Binding a CO dehydrogenase flavoprotein C-terminal domain-containing protein from Streptomycetaceae

Target sequence: MDQDAVMRAKVLLLGANRRVVRGPRGLSAYRVLTGVNPEVYGSKLVKVLVEAGRSPRVAELPQARVALLEEAVAVARGLSPANPYRARMLALAVAALDEEQGASETS

Starting antibody Fv, numbered sequentially along each chain: VH: EVQLVQSGAEVKKPGASVKVSCKASGYSFTGGFIYWVRQAPGQGLEWIGEIFILTLDTNFNEKFKSRATLTVDTSTSTAYLELSSLRSEDTAVYYCARYVTMKYWGQGTLVTVSS VL: DIQMTQSPSSLSASVGDRVTITCKASQNIYTFLAWFQQKPGKAPKGLIYSASTLQSGVPSRFSGSGSGTDFTLTISSLQPEDFATYYCQQYWLFPFTFGQGTKVEIK

Predicted structure:
Amino acid sequence: MDQDAVMRAKVLLLGANRRVVRGPRGLSAYRVLTGVNPEVYGSKLVKVLVEAGRSPRVAELPQARVALLEEAVAVARGLSPANPYRARMLALAVAALDEEQGASETS
Amino acid sequence: EVQLVQSGAEVKKPGASVKVSCKASGYSFTGGFIYWVRQAPGQGLEWIGEIFILTLDTNFNEKFKSRATLTVDTSTSTAYLELSSLRSEDTAVYYCARYVTMKYWGQGTLVTVSS
Amino acid sequence: DIQMTQSPSSLSASVGDRVTITCKASQNIYTFLAWFQQKPGKAPKGLIYSASTLQSGVPSRFSGSGSGTDFTLTISSLQPEDFATYYCQQYWLFPFTFGQGTKVEIK
Repeated sequence: MDQDAVMRAKVLLLGANRRVVRGPRGLSAYRVLTGVNPEVYGSKLVKVLVEAGRSPRVAELPQARVALLEEAVAVARGLSPANPYRARMLALAVAALDEEQGASETS
Repeated sequence: EVQLVQSGAEVKKPGASVKVSCKASGYSFTGGFIYWVRQAPGQGLEWIGEIFILTLDTNFNEKFKSRATLTVDTSTSTAYLELSSLRSEDTAVYYCARYVTMKYWGQGTLVTVSS
Repeated sequence: DIQMTQSPSSLSASVGDRVTITCKASQNIYTFLAWFQQKPGKAPKGLIYSASTLQSGVPSRFSGSGSGTDFTLTISSLQPEDFATYYCQQYWLFPFTFGQGTKVEIK
């Protein structure tokens, strides 16, 4: 466990003054924090991963899009059934992944 | 197209182990889930477990957890199920499947456990 | 473990008939239910996920409905290639579990 990385991620999120920090900085921070506390940060990581898979940064990179969405599914599955966001996050991630892989099969 | 091709039928004695392979083609074998399911003769489907290729994290049906091992070899795009301490009730067709909803299935591998 | 109970266990129908198969979960699985078709000597084939979303390439005569504990697969106009055994499966919680199957026979 890299405690300096955890602290830097927490500081980044506090400084952003938003409920969900999106984009590459948010993604990096939520990956680190979900590693230590998935029940608190995992639902936000799912949201940011799905958004990252839809961003212009990976518009021409179908394997990168699929990889981001597969990670989102894995994160959602790791949430406790008691987590109030699990059902919604799992549904979001699964739908996004299938949409992406379905488009790939038909094009 | 996505294809999962499994190893051939096996005949084993009680107490032995079996290792079934599942070779993937038609997509990048760098992420995603491989699921394992079995079906005893004339019976329904039973989920064994899954492996997430990117992290190698596994989830098992508790019934199999002490005897089952799931691995992947990304250099050959192949997933493996190893089941140890075989019993006659382990006689079944073993399937691998891909995707979160098990959309793509291998053709199945018959494992027969008999004295 | 979440038990999945299908009914009927078997049915006989003619080409063109509307066929309905039900699946009941022993607890709330939200919409995390899939349907599979299996023909003799063949691997199962995915039909529906998320209770009602058709897998790509599945004919539109197949539809699914339900949420919570009660789910239905409907074939609006049975075709000769639809004679098979159908399974429901929950993927809300590990272990994933299947219904016992419903065999659809001609006549």

All structures and binding effects here were predicted by computation, and none was measured.

1. The first variant carried VL F32N. The original phenylalanine lay against target A87, L90 and A91, a nonpolar stretch of helix. Its predicted association with the target was strongly disfavored relative to the starting design. No reliable bound arrangement emerged. Asparagine is small and polar, so it probably covered this patch poorly while giving up favorable contacts with water.

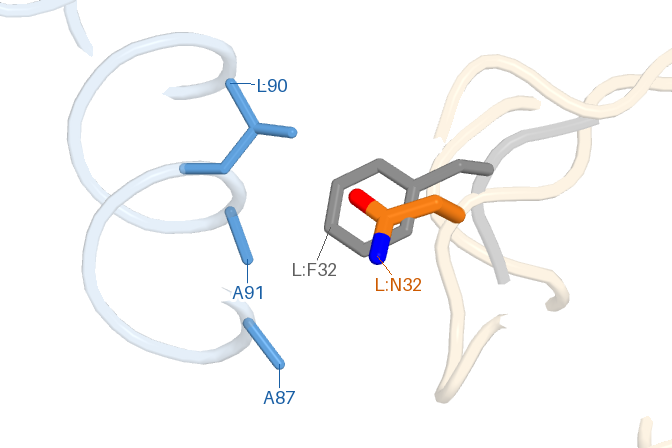
VL F32N beside target A87, L90 and A91, with the old side chain in gray, the new one in orange and target residues in blue. In every panel, a dashed line is a polar contact in that particular model; only those that persist from model to model count as bonds in the text.

2. VL F32Y added a hydroxyl to the same ring, which rested on target A87, L90 and A91. Predicted affinity fell far below that of the starting design, and again the model could not place the binder with confidence. Tyrosine is usually a conservative replacement, but these target side chains offer its hydroxyl no partner, and burying it may have been costly.

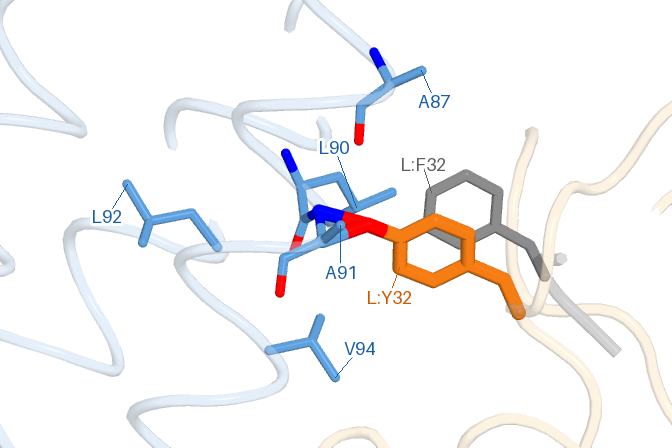
VL F32Y with target A87, L90, A91, L92 and V94.

3. This variant combined VH D57S + VL F32L. VH D57 had no stable contact with the target, while VL F32 covered target A87, L90 and A91. The calculation suggested better binding, and the pair became the best design so far. VL L32 touched target L90 and A91 but not A87, and VH S57 made no lasting contact. Elsewhere, VH T101 met target D98 and VL Y91 met target V94. Leucine kept the patch nonpolar, and losing an aspartate may have eased the approach to an acid-rich site, but the two effects could not be separated.

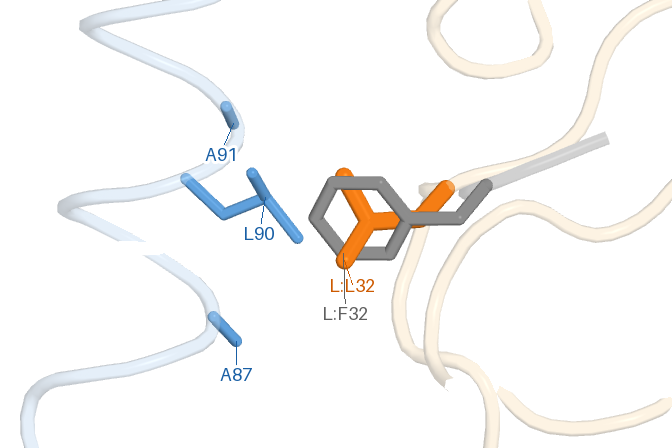
VL F32L with target A87, L90 and A91.

4. Next came VH E50D + VL L32R + VL L93Y. VH E50 formed a salt bridge with target R77, VL L32 lay on target L90 and A91, and VL L93 touched target P81. The computed outcome was strongly negative for binding, and the swaps were dropped. The binder shifted on the target. VH D50 kept the salt bridge, but neither new VL residue held a contact. Also lost were the contacts of VH V100, VH T101 and VL Y91 with target L97, D98 and V94, respectively. A charged arginine facing a nonpolar patch was a plausible cause, although any of the swaps could have contributed.

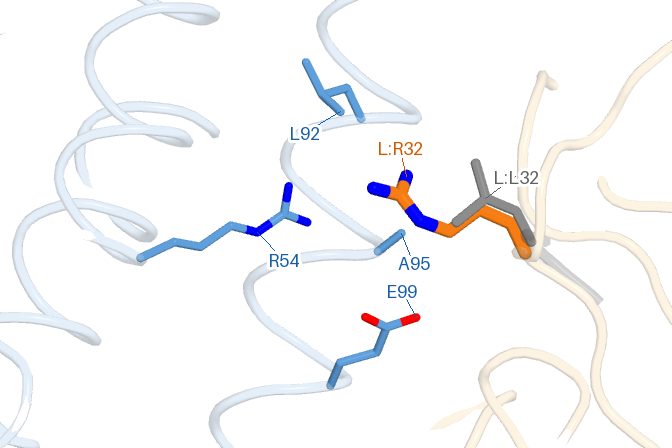
VL L32R, with the old binder laid onto the new pose and target R54, L92, A95 and E99 drawn.

5. VL Y49Q + VL F96Q replaced two aromatic rings. VL Y49, a framework residue, touched and hydrogen-bonded to target D98, and VL F96 lay against target R77. The resulting binder was predicted to grip less firmly than the best design so far and was set aside. VL Q49 preserved both interactions with target D98, but VL Q96 only grazed target R77. The VH contacts rearranged: for example, VH G32 lost its backbone hydrogen bond to target E70, while VH R98 gained a salt bridge to it. Lost aromatic surface may explain the decline, since a ring can lie broadly against an arginine.

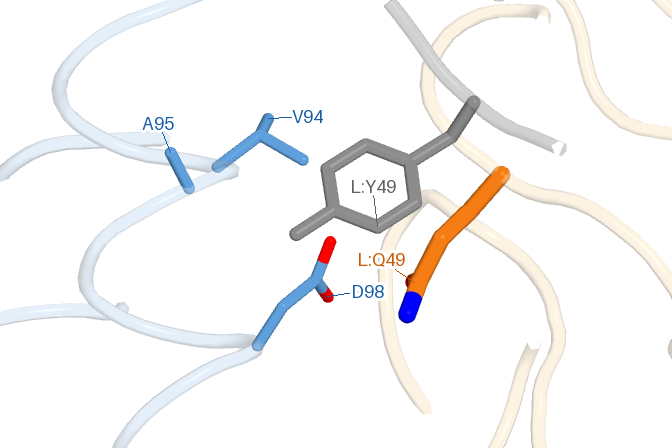
VL Y49Q with target V94, A95 and D98.

6. The swaps here were VH V100M + VL L32W + VL L93Y. VH V100 sat among target V73, V94, L97 and D98, with a backbone hydrogen bond to target Q101. VL L32 touched target L90 and A91, and VL L93 touched target P81. Predicted affinity turned out much lower, so none was kept. The model found no dependable complex. All three side chains grew, which suggested crowding, though it could not be traced to one position.

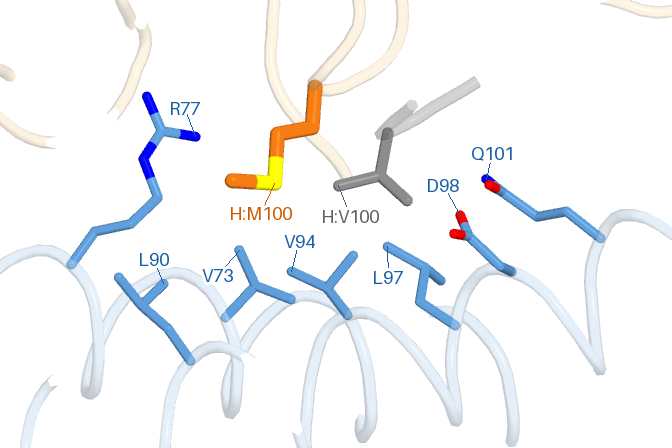
VH V100M with target V73, R77, L90, V94, L97, D98 and Q101.

7. VH F52R changed a CDR-H2 residue that touched only target A74 in the best design so far. The modelled association was favored over that design, and the swap was carried forward. VH R52 lay along target E70 and formed a salt bridge with it. Arginine probably suited this acidic part of the helix because its long stem can rest on the surface while its charged tip pairs with a carboxylate. As a lone swap, it could be credited with the gain.

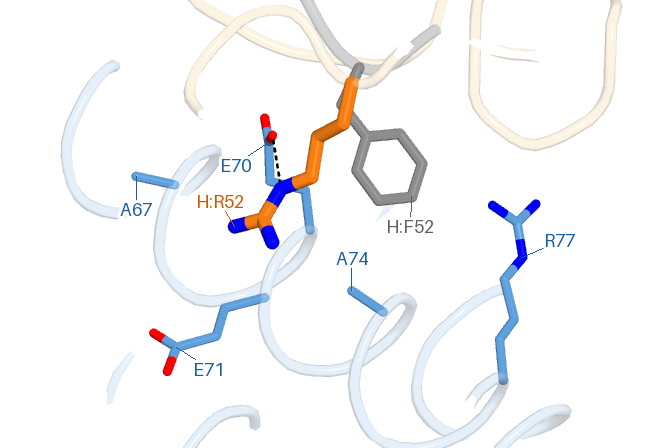
VH F52R with target A67, E70, E71, A74 and R77.

8. This variant carried VH Y99R + VL L32F + VL Y49W. VH Y99 touched target Q101 and E105 and hydrogen-bonded to the latter. VL L32 lay on target L90 and A91, and VL Y49 touched and hydrogen-bonded to target D98. Predicted affinity improved, making this the best design so far. VH R99 kept the old packing, formed salt bridges with target D98 and E105, and hydrogen-bonded to the backbone of target D98. The restored VL F32 reached target A87 again. VL W49 gave up the hydrogen bond but spread across target V94, A95 and D98. VL W92 also gained target L90, while VL Y91 lost target V94. Both charge pairing and wider nonpolar coverage could have helped, and no swap was tested alone.

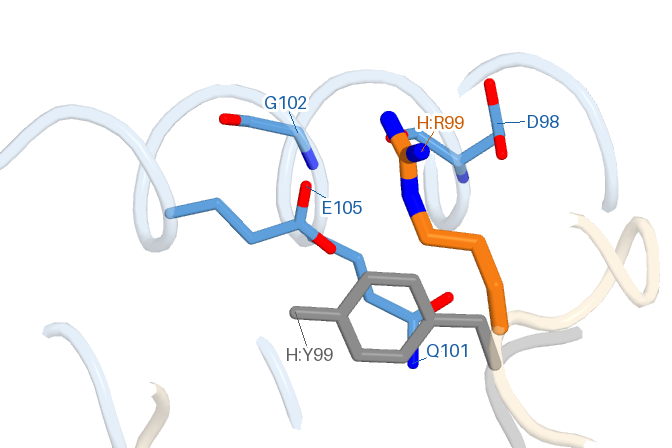
VH Y99R with target D98, Q101, G102 and E105.

9. VH Y104L replaced a tyrosine that touched and hydrogen-bonded to target E105. The calculation suggested essentially unchanged binding, and the tyrosine stayed. VH L104 made no persistent contact. The lost hydrogen bond was apparently worth little, perhaps because water could replace it and VH R99 already engaged the same glutamate.

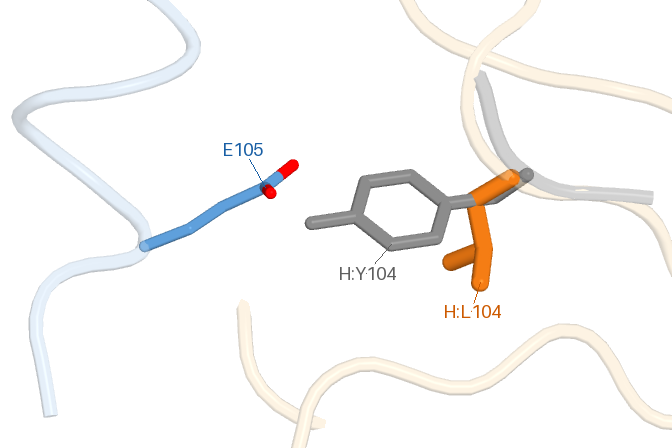
VH Y104L with target E105.

10. VH R52Y + VL F32Y + VL F96W came next. VH R52 lay across target E70, E71 and A74 and formed a salt bridge with target E70. VL F32 covered target A87, L90 and A91, and VL F96 touched target R77. The computed effect on binding was sharply negative, and the variant was discarded. No trustworthy binding mode was found. It had removed a useful charge and repeated the tyrosine swap of variant 2, so the part played by VL W96 remained unknown.

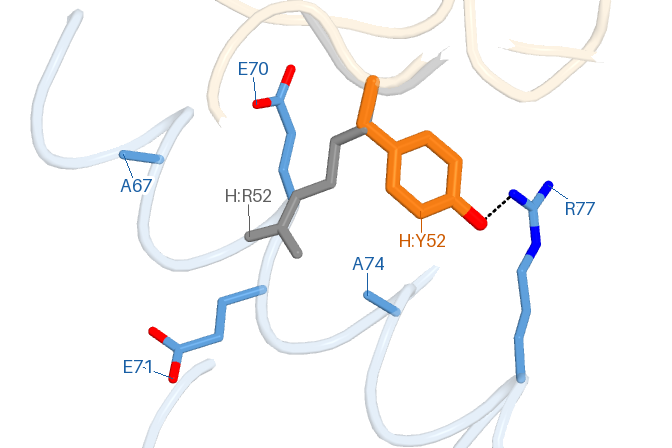
VH R52Y with target A67, E70, E71, A74 and R77.

11. This variant combined VH Y35T + VL W92E. VH Y35 hydrogen-bonded to target R77. VL W92 spanned target P81, R86, A87 and L90, with a backbone hydrogen bond to target R86. The binder was predicted to hold the target less firmly than the best design so far and was not kept. VH T35 no longer engaged the target, and VH V100 lost target V73. VL E92 retained the backbone bond and added a salt bridge to target R86, but lost the tryptophan's packing. The new charge pair evidently did not repay the combined losses.

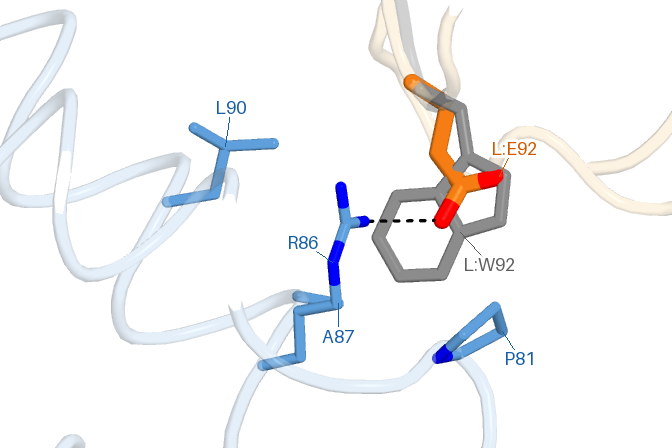
VL W92E with target P81, R86, A87 and L90.

12. VL F32L + VL W92Y altered two neighbors on the target surface. VL F32 covered target A87, L90 and A91, while VL W92 touched target P81, R86, A87 and L90. Predicted affinity came out about the same, and the best design so far stood. VL L32 reached all three of the phenylalanine's partners. VL Y92 kept the backbone hydrogen bond to target R86 but rested only on target A87. Leucine again seemed acceptable at VL 32, and the tryptophan's full breadth appeared dispensable in this pairing.

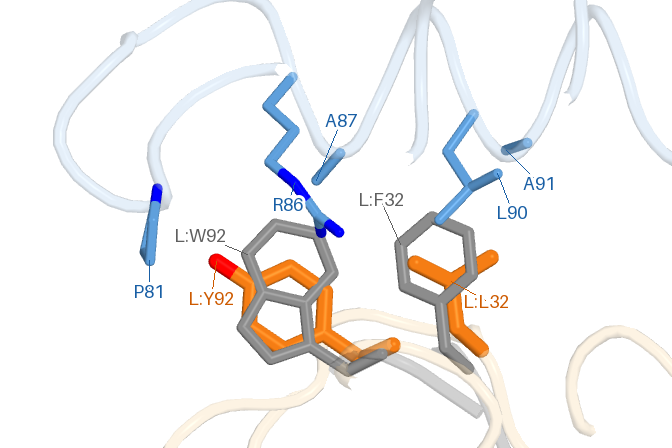
VL W92Y + VL F32L with target P81, R86, A87, L90 and A91.

13. The swaps were VH E50K + VH V100F. VH E50 paired with target R77, and VH V100 nestled among target V73, V94, L97 and D98, its backbone bonded to target Q101. The modelled association was heavily disfavored, and both swaps were dropped. VH K50 made no stable contact. VH F100 touched target V73, R77 and V94, losing the other interactions. VL Y91 gained a backbone hydrogen bond to target R77, but VH Y35 lost its bond to that arginine, and VH F33 and R52 lost target V73 and A74, respectively. Charge repulsion and an oversized ring were both plausible causes.

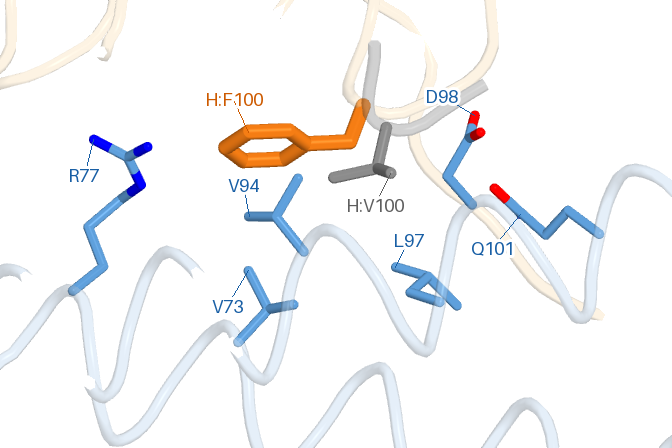
VH V100F with target V73, R77, V94, L97, D98 and Q101.

14. VL F32Y was tried alone again, now on the best design so far, where the phenylalanine still covered target A87, L90 and A91. Predicted affinity diminished, though less drastically than in variant 2, and phenylalanine stayed. This time VL Y32 kept the packing and hydrogen-bonded to the backbone of target A87 and A91. The contacts alone did not explain the loss. Helical backbone groups generally already have partners, so the new bonds may not have repaid the cost of burying the hydroxyl.

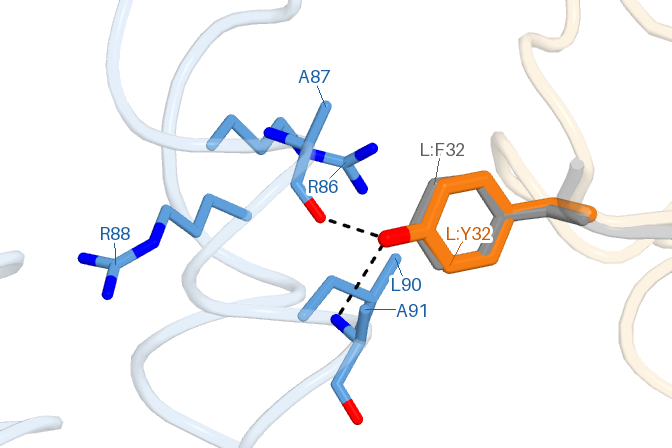
VL F32Y with target R86, A87, R88, L90 and A91.

15. VH R98F replaced an arginine that had paired with target E70 in the starting design but by now only brushed target Q101. The calculation suggested little change in binding, and the swap was not adopted. VH F98 made the same marginal contact. With so little at stake in this pose, the position apparently tolerated very different chemistry.

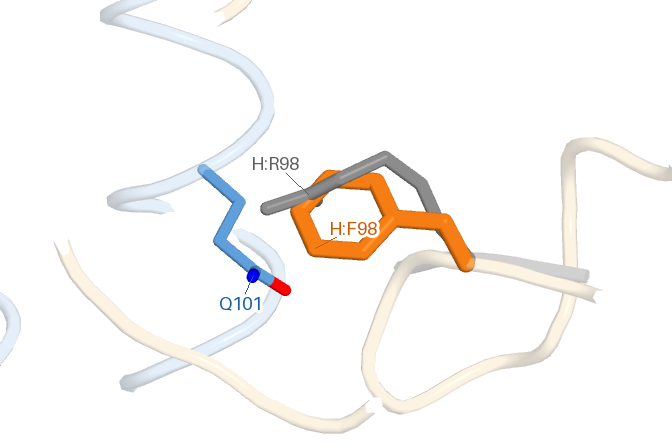
VH R98F with target Q101.

16. VL F94I changed a ring that lay against target R77. The computed outcome was roughly flat for binding, and the phenylalanine was retained. VL I94 had no lasting contact, while VH F33 gained one with target R77. That substitute contact may have offset the loss.

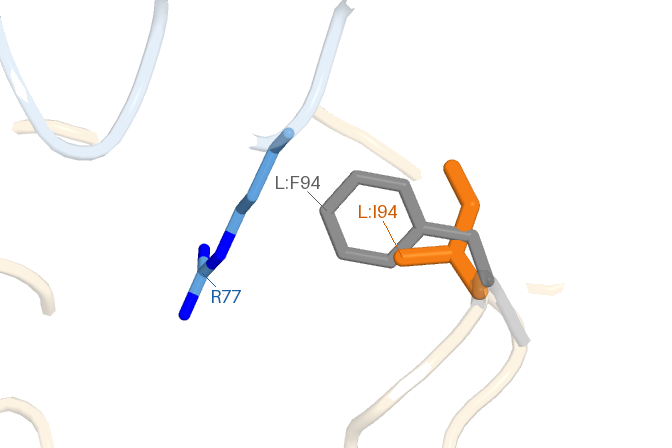
VL F94I with target R77.

The best design overall was variant 8, which carried VH F52R + VH D57S + VH Y99R + VL Y49W, with VL 32 back to phenylalanine. It was predicted to bind far better than the starting design, with a confidently modelled interface.

Final sequence: VH: EVQLVQSGAEVKKPGASVKVSCKASGYSFTGGFIYWVRQAPGQGLEWIGEIRILTLSTNFNEKFKSRATLTVDTSTSTAYLELSSLRSEDTAVYYCARRVTMKYWGQGTLVTVSS VL: DIQMTQSPSSLSASVGDRVTITCKASQNIYTFLAWFQQKPGKAPKGLIWSASTLQSGVPSRFSGSGSGTDFTLTISSLQPEDFATYYCQQYWLFPFTFGQGTKVEIK

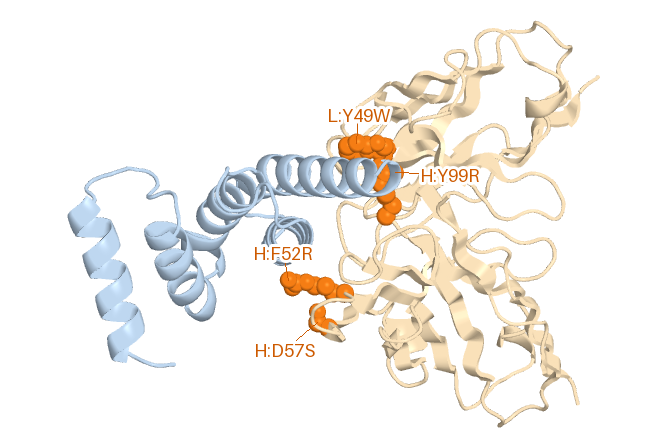
The whole final complex, with the target in pale blue, the binder in pale orange and side chains that differ from the start as orange spheres.

The predictions favored a binder that met the target's acids with positive charge and covered its nonpolar helix surface closely. Arginine at VH 52, facing target E70, was the only gain isolated to one swap. Arginine at VH 99, between target D98 and E105, and tryptophan at VL 49, over target V94 and A95, were favored as part of a group. Target R77 was best served by an acid at VH 50, a hydrogen bond from VH Y35 and a ring at VL 96, though these were only changed in combinations.

At VL 32, target A87, L90 and A91 called for phenylalanine or leucine. Asparagine and tyrosine were disfavored there, as were combinations containing arginine or tryptophan. Compact valine at VH 100 and an aromatic at VL 92 appeared the safer choices, while VH 98, VH 104 and VL 94 each tolerated the swap tried. Overall, the predictions argued against enlarging VH 100, placing a positive charge at VH 50, or giving up nonpolar coverage for an extra polar contact.